Editing a Minibinder Against a VapC Family Toxin

The target is a type II toxin-antitoxin system VapC family toxin from Burkholderiales.

Target sequence: MSADLLEGGYLLDTNVLSELMREAPAPEVLHWFAAQTSNRLYTCTINQAETLAGIAVLPAGKRRDALARAAQQIFEDGFAGRCLAFGSGSAEQFALVIAQRKRMGRPIEAVDAQVAAVALAAHLKLVTRNAKDFAGIDSLEVINPWQPH

Starting minibinder sequence: MDEKERRKEAFREAIDFIIELMRKGKMSAQEILDELDKKFKDNPDLQKIIKPYKKKAEKNHGDDYWWILAEAYKKLYRLANDLGSLADDFPQ

Modelled complex:
Amino acid sequence: MSADLLEGGYLLDTNVLSELMREAPAPEVLHWFAAQTSNRLYTCTINQAETLAGIAVLPAGKRRDALARAAQQIFEDGFAGRCLAFGSGSAEQFALVIAQRKRMGRPIEAVDAQVAAVALAAHLKLVTRNAKDFAGIDSLEVINPWQPH
Amino acid sequence: MDEKERRKEAFREAIDFIIELMRKGKMSAQEILDELDKKFKDNPDLQKIIKPYKKKAEKNHGDDYWWILAEAYKKLYRLANDLGSLADDFPQ
């Protein structure tokens, strides 16, 4: 049944989440998002932390509070059970990602390596605007929805 | 045209209209949902889909949560293409 869906799922990076929350999202990103089954869409606690931190540094007021409520709904309801943590389950993948990029002479930022590790451990394709930041990572399929095929 | 195809065509018209309004710029997600409501006021199938998203946007006191519009678009897109149901793509 679901064990052999073939396609697996997608881990949405912070920049994809931010695009879908902003005024007039890029149509190609919106179309990509609309075509997917919601239960195949994941994110991770690192992306959640980045989103919440970006809201927390805004000036206090109704706008910040409204964005905080929206983010809470997105992560707790929209991604219920699909906001994956970086933890011991992805630590081996993190080490491999770090080593691969260091061997290439192009070290990866730790936050990005954590996101890649979560995607690899969960067998998810990574969806991001910044595909070049994840170049050369074995077994990681990276999709940029701003660049339709 | 049978009823199933007519419904899908209406959903397609709605998603095309959303893109048209977004392309114009300077409209909030709330304003786009309001224009959808007006344009399709005589279509009960579209009213069933549009009204919950309008209500959710209004509860946020007019603050622009484009995620609400993105989810409305997704629901309409999937119905227009036989990819979803009323329950699958609406965030709680």
């Amino acid at each position: 049944m679901s064990a052999d869906l073939l396609e697996g799922g997608y881990l949405l990076d912070t920049n994809v989440l931010s695009e879908l929350m902003r005024e007039a999202p890029a149509p190609e990103v919106l179309h990509w998002f609309a075509a997917q089954t919601s239960n195949r869409l994941y994110t991770c606690t690192i992306n959640q932390a980045e989103t919440l931190a970006g809201i927390a540094v805004l000036p206090a007021g109704k706008r910040r509070d409204a964005l905080a409520r929206a983010a809470q709904q997105i992560f707790e309801d929209g991604f219920a059970g699909r906001c994956l943590a970086f933890g011991s389950g992805s630590a081996e993948q993190f080490a491999l990602v770090i080593a691969q990029r260091k061997r290439m002479g192009r070290p990866i930022e730790a936050v990005d390596a954590q996101v890649a590790a979560v995607a690899l451990a969960a067998h998810l394709k990574l969806v991001t605007r910044n595909a070049k930041d994840f170049a050369g990572i074995d077994s990681l399929e990276v999709i940029n929805p701003w660049q339709p095929h | 045209m049978d009823e199933k195809e007519r419904r899908k065509e209406a959903f397609r018209e709605a998603i095309d209209f959303i893109i048209e309004l977004m392309r114009k710029g300077k409209m909030s997600a709330q304003e786009i949902l309001d224009e959808l409501d007006k344009k399709f006021k005589d279509n009960p199938d579209l009213q069933k889909i549009i009204k919950p998203y309008k209500k959710k946007a209004e509860k946020n006191h007019g603050d622009d949560y484009w995620w609400i519009l993105a989810e409305a678009y997704k629901k309409l897109y999937r119905l227009a293409n036989d990819l979803g149901s009323l329950a699958d793509d609406f965030p709680q």

All structures here are computed, so read every effect on binding as a prediction and never as a measurement.

1. The first candidate combines Y65I and K74R, and against the starting design it computes as negative for binding. In the parent sequence, the binder's loop residue Y65 rests on target A70. Binder K74, in helix 4, hydrogen-bonds to the backbone of target F33 and Q36 while lying against F33, A34 and S38. The candidate has no reliable bound pose to inspect. Arginine keeps the charge, but its broad tip may fit poorly where lysine's compact amine sits, although Y65I could equally be responsible. Neither edit is kept.

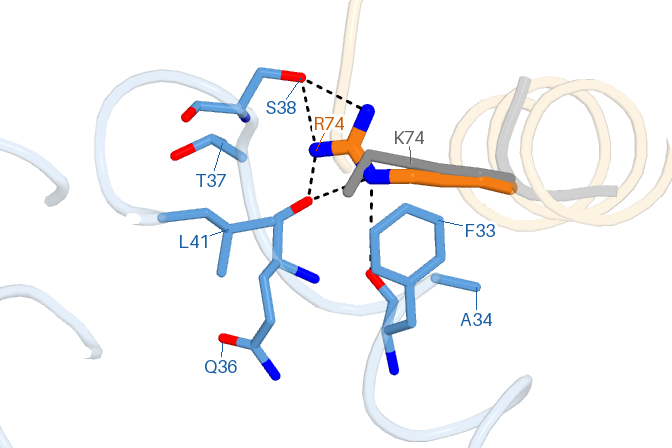
Binder edit K74R beside target F33, A34, Q36 and S38, with the old side chain gray, the new one orange and target residues blue. Here and below, any dashes link polar atoms that lie close in one sampled model; the text counts only contacts that most of the models share.

2. With R23Q in place, predicted binding rises. This position in the binder's helix 1 makes no consistent contact with the target as either arginine or glutamine. The new interaction appears elsewhere, where binder Y65 gains a hydrogen bond to the backbone of target A70. Removing a positive charge might let the binder settle a little differently, but the local contacts do not explain the gain. R23Q enters the parent sequence.

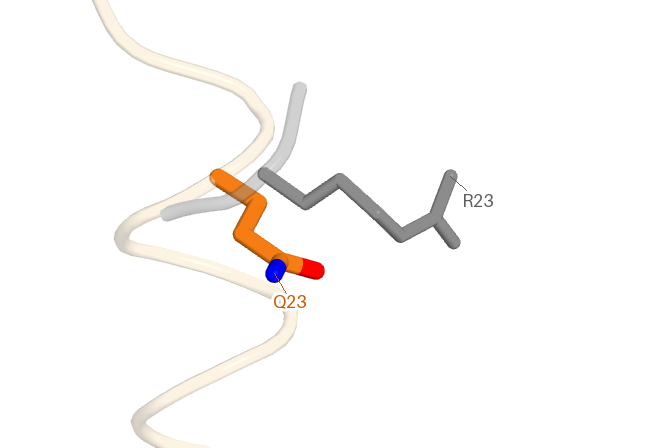
Binder edit R23Q, with no target residue near enough to draw.

3. Under the variant carrying E71D and R78Y, interaction with the target is predicted to be strongly disfavoured. Both positions lie in the binder's helix 4. In the parent, E71 only grazes target F33, whereas R78 hydrogen-bonds to the backbone of target A35 and Q36 and both bonds to and leans on T37. The candidate cannot be placed on the target with confidence. Tyrosine lacks arginine's charge and spread of hydrogen-bond donors, making R78Y the likelier cause, though this pair cannot establish that. Both edits are dropped.

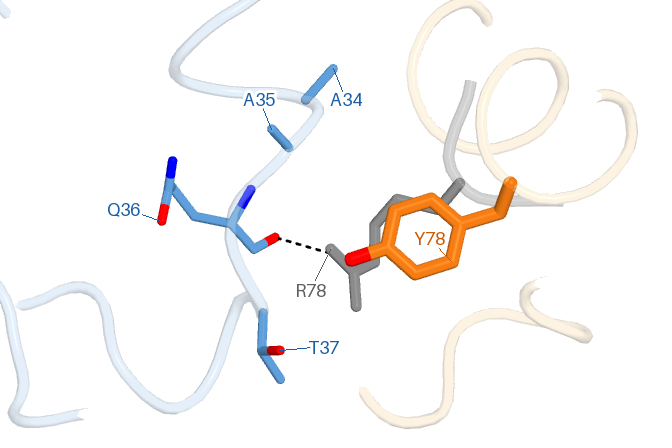
Binder edit R78Y near target A34, A35, Q36 and T37.

4. The predicted binding outcome for E71F with K74W, taking the parent sequence as the point of comparison, is a large loss. The binder's light E71 contact with target F33 and its K74 bonds to the backbone of F33 and Q36 give way to a complex with no dependable pose. Aromatic rings can pair well with a phenylalanine, but here they may crowd the site, and tryptophan cannot reproduce lysine's flexible reach and charged tip. The parent stands.

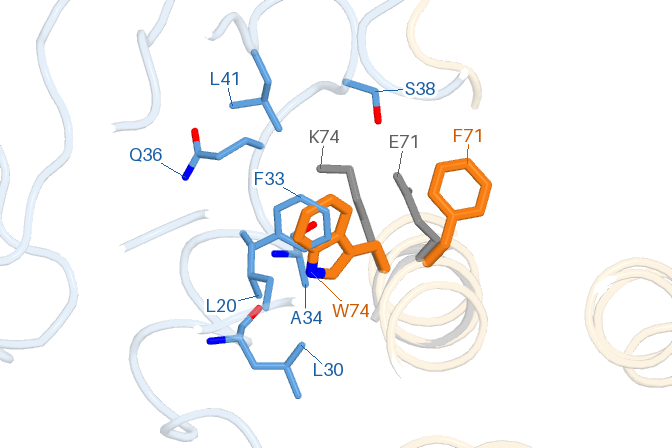
Binder edits K74W and E71F, laid onto the parent's pose near target F33, A34, Q36 and S38.

5. Here Y65L is examined alone, and computed binding is essentially unaffected by it. In the current parent, binder Y65 lies against target A70, Q73 and I74, with hydrogen bonds to Q73 and the A70 backbone. Leucine gives up those bonds and nestles against target M21, L67 and A70. The new hydrophobic contacts appear to compensate, suggesting that this loop position has more than one workable arrangement. With no clear gain, the parent keeps Y65.

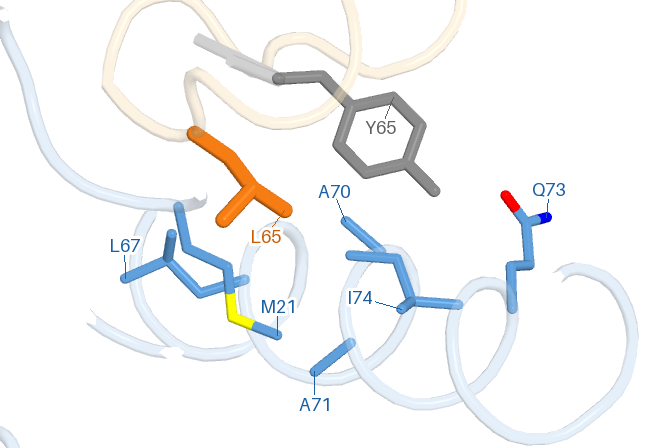
Binder edit Y65L among target M21, L67, A70, Q73 and I74.

6. Here's the takeaway for Y65W with R78D: predicted binding deteriorates sharply. No trustworthy pose emerges to replace the binder's Y65 contacts around target A70 or its R78 bonds to target A35, Q36 and T37. Aspartate is short and negative, a poor partner for the backbone carbonyl oxygens that arginine probably engages. The bulkier ring at binder position 65 may add to the cost, but its share is unknown. Neither edit carries forward.

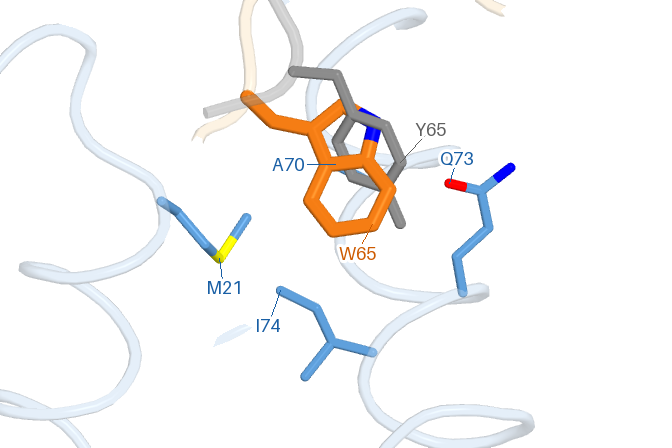
Binder edit Y65W near target M21, A70, Q73 and I74.

7. The pair I15A and H61G computes as positive for binding relative to the parent sequence. Binder position 15, in helix 1, has no stable target contact before or after. In the binder's loop, H61 has none either, and G61 just brushes target R69. Elsewhere, binder W67 gains contact with target M21, while binder D63 leaves target A66 and binder Y65 loses its bond to the A70 backbone. Glycine may let the loop rearrange, but these mixed changes offer no clear explanation and neither edit can be credited alone. Both join the parent.

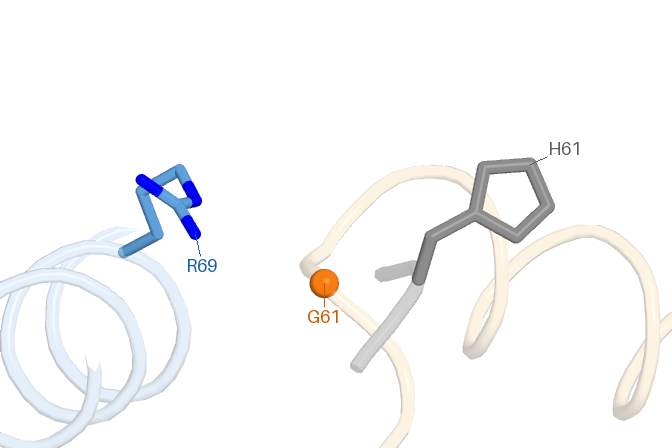
Binder edit H61G beside target R69.

8. With R78W in place, predicted binding falls steeply. Binder R78 hydrogen-bonds to target T37 and the backbone of A35 and Q36. Tryptophan instead bonds to the A34 backbone and lies over Q36 and T37. The disturbance also spreads along helix 4: binder Y73 loses its hydrogen bond and packing with target H31, and binder W67 loses target M21. The rigid ring seems to shift the helix, so its new contacts come at the expense of established ones. R78 stays.

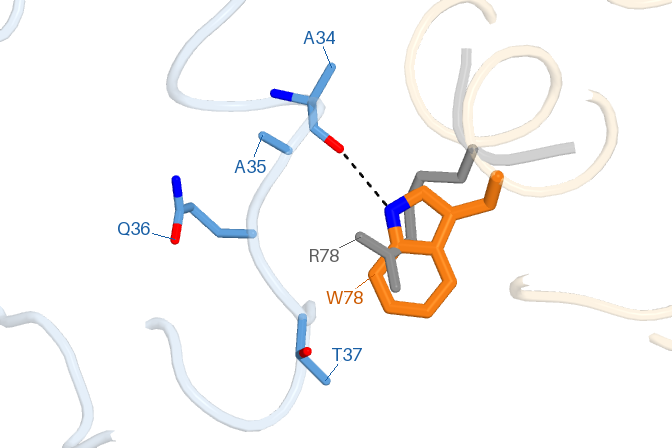
Binder edit R78W against target A34, A35, Q36 and T37.

9. Under the Y77L variant, the modelled interaction is heavily disfavoured. In the parent, binder Y77 extends from helix 4 to cover target A34 and A35, and with leucine there is no convincing pose. Neighbouring alanines leave a shallow surface on a helix, well suited to a broad, flat ring. Leucine is hydrophobic too, but is probably too short and too branched to cover it in the same way. The parent retains Y77.

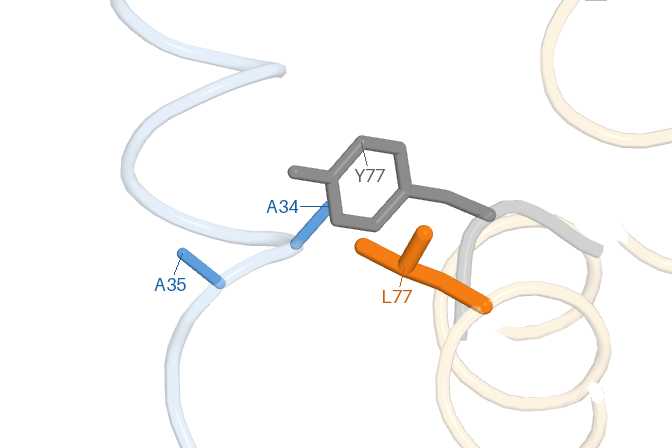
Binder edit Y77L next to target A34 and A35.

10. For Y65S with Y73N, the computed outcome against the parent sequence is a major loss. Binder Y65 rests on target A70, while binder Y73, in helix 4, packs against target L30, H31 and A34 and hydrogen-bonds to H31. The candidate's placement on the target is unresolved. Serine and asparagine can form hydrogen bonds, but they lack tyrosine's reach and nonpolar face, so lost packing at either site is a plausible cause. Both edits are discarded.

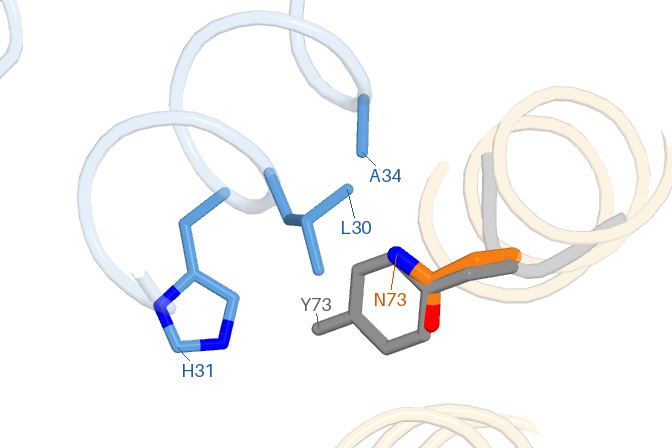
Binder edit Y73N near target L30, H31 and A34.

11. Here R78Y is examined on its own, and predicted binding is greatly diminished by it. The parent's hydrogen bonds from binder R78 to target A35, Q36 and T37 are at stake again, and again no reliable pose is found. This edit is therefore damaging without the E71D that accompanied it in candidate 3. Together with the tryptophan result, it suggests that this stretch of target needs a flexible, positively charged donor more than a ring. The parent is unchanged.

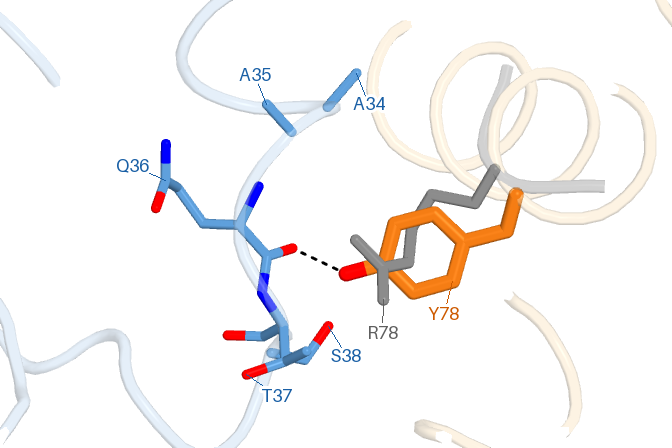
Binder edit R78Y beside target A34, A35, Q36, T37 and S38.

12. The takeaway for M22F with Q23M is that computed binding deteriorates badly. In the binder's helix 1, M22 fits against target P25 and L30, and Q23 makes only glancing contact with target P27. The edited binder has no well-defined pose. Methionine can bend to follow an uneven surface, whereas phenylalanine may be too rigid for this spot, but the effect of Q23M cannot be separated out here. Neither edit is adopted.

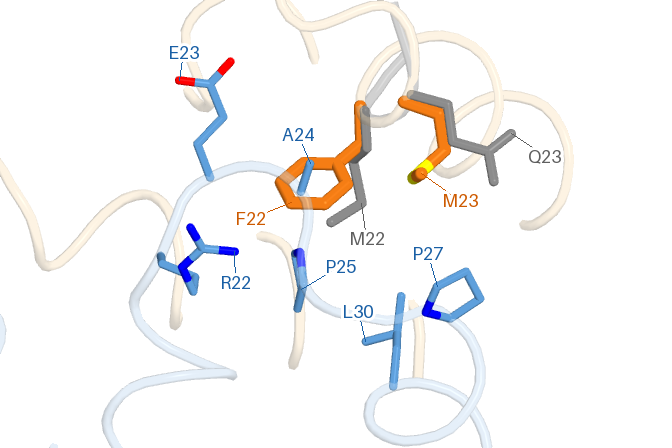
Binder edits M22F and Q23M, laid onto the parent's pose near target A24, P25, P27 and L30.

13. Set against the parent sequence, Y65L with Y73L computes as strongly negative for binding. The parent has binder Y65 on target A70 and binder Y73 on target L30, H31 and A34, but the candidate gives no dependable arrangement. Because Y65L was tolerated in candidate 5, albeit in an earlier parent, suspicion falls mainly on Y73L. Leucine offers neither the flat ring nor the hydroxyl that can bond to target H31. Both tyrosines remain.

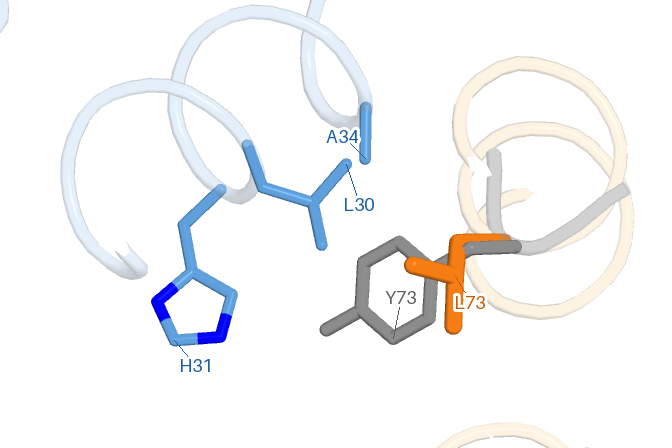
Binder edit Y73L, laid onto the parent's pose by target L30, H31 and A34.

14. With A70E and E71Q in place, predicted binding falls a long way. The binder's A70, in helix 4, sits directly against target F33, which binder E71 only skims. The candidate yields no credible pose. Glutamate at position 70 would push a longer, charged side chain toward a hydrophobic contact that a methyl group already fills. That seems more disruptive than the mild E71Q, although neither is tested alone. The pair is set aside.

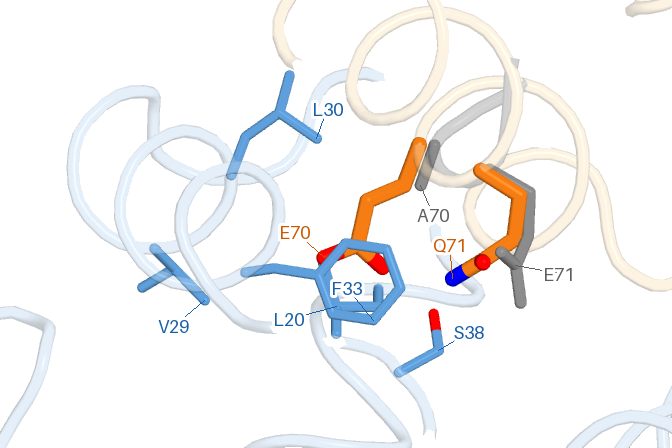
Binder edits A70E and E71Q, laid onto the parent's pose near target L20, L30 and F33.

15. Under the variant with K26G and W66Y, the interaction is predicted to be favoured. The binder's loop residue K26 hardly meets target E23, but G26 hydrogen-bonds to it through its own backbone. In helix 4, binder Y66 keeps tryptophan's contacts with target R22 and E23 while giving up M21. Binder N60 also gains a bond to the backbone of target A70, and binder M22 loses target L30. Glycine may allow a closer approach to the target loop, and the smaller ring may help, but their contributions are not separated. Both edits enter the parent sequence.

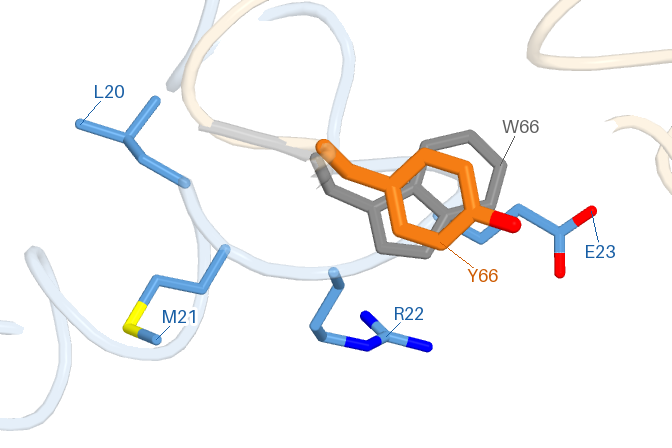
Binder edit W66Y beside target L20, M21, R22 and E23.

16. The modelled outcome for Q23M with G26T, compared with the updated parent, is a loss. Where binder Q23 scarcely reaches target P27, methionine packs against A24, P25 and P27. Binder M22 regains target L30 and forms a backbone-to-backbone bond with A24, while binder N60 trades its bond to the target's A70 backbone for one to Q73. Binder T26, however, loses glycine's bond to target E23 and makes no lasting contact. Branched threonine may restrict the loop, though either edit could be responsible. Added contacts evidently do not guarantee a better prediction, and neither edit is kept.

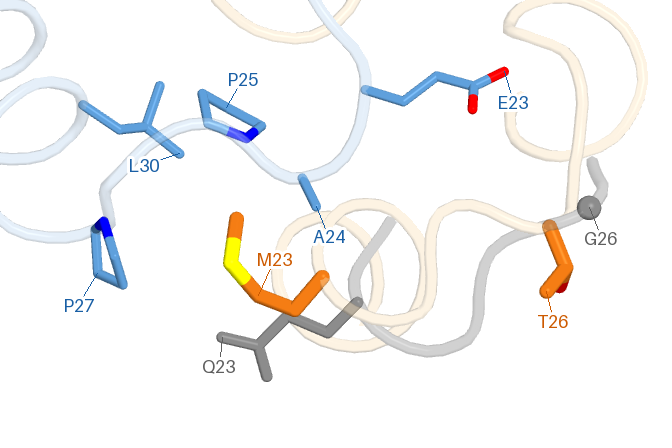
Binder edits Q23M and G26T near target E23, A24, P25, P27 and L30.

The best design overall is candidate 15, which carries I15A, R23Q, K26G, H61G and W66Y. Its predicted binding is far better than that of the starting design, and its interface is modelled with confidence.

Final sequence: MDEKERRKEAFREAADFIIELMQKGGMSAQEILDELDKKFKDNPDLQKIIKPYKKKAEKNGGDDYYWILAEAYKKLYRLANDLGSLADDFPQ

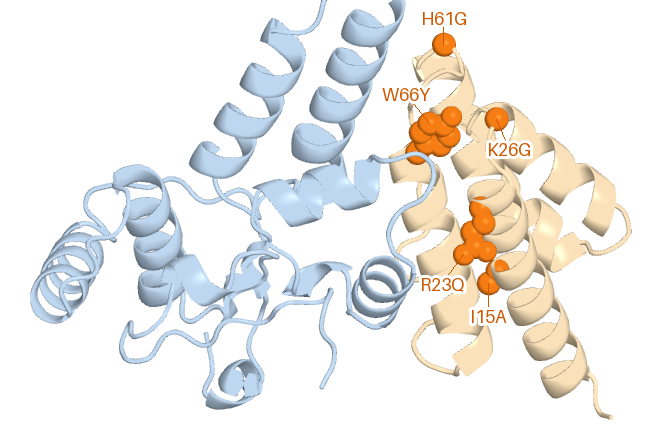
The final complex, with the target pale blue, the binder pale orange and side chains that differ from the start as orange spheres.

For this target, the predictions favour an interface built on the binder's helix 4. Its W67, never edited here, supplies a large hydrophobic ring to target L17, L20, F33, I74 and F79, and its small A70 fits against F33. Tyrosines suit binder positions 73 and 77, covering target L30, A34 and A35 and bonding to H31. Long, positive donors at binder K74 and R78 engage the target backbone at F33, A35 and Q36. The evidence is most direct for Y77 and R78, which were edited singly.

Around that core, the models favour binder G26 and Y66 at the target's R22 and E23 loop, flexible M22 on target P25, neutral Q23, and the paired A15 and G61. Binder position 65 accepts tyrosine or, in the parent where it was tried alone, leucine. Binder N60 bonds to the target backbone, and binder K56, D63 and D64 form salt bridges with target D77, K62 and R63 respectively, though no edit tests these contacts.

The predictions argue against aromatic residues at binder position 78 and leucine at 77. On the weaker evidence of paired edits, they also discourage aspartate at 78, replacing K74, shrinking Y73, adding charge at 70, and placing phenylalanine at 22 or threonine at 26.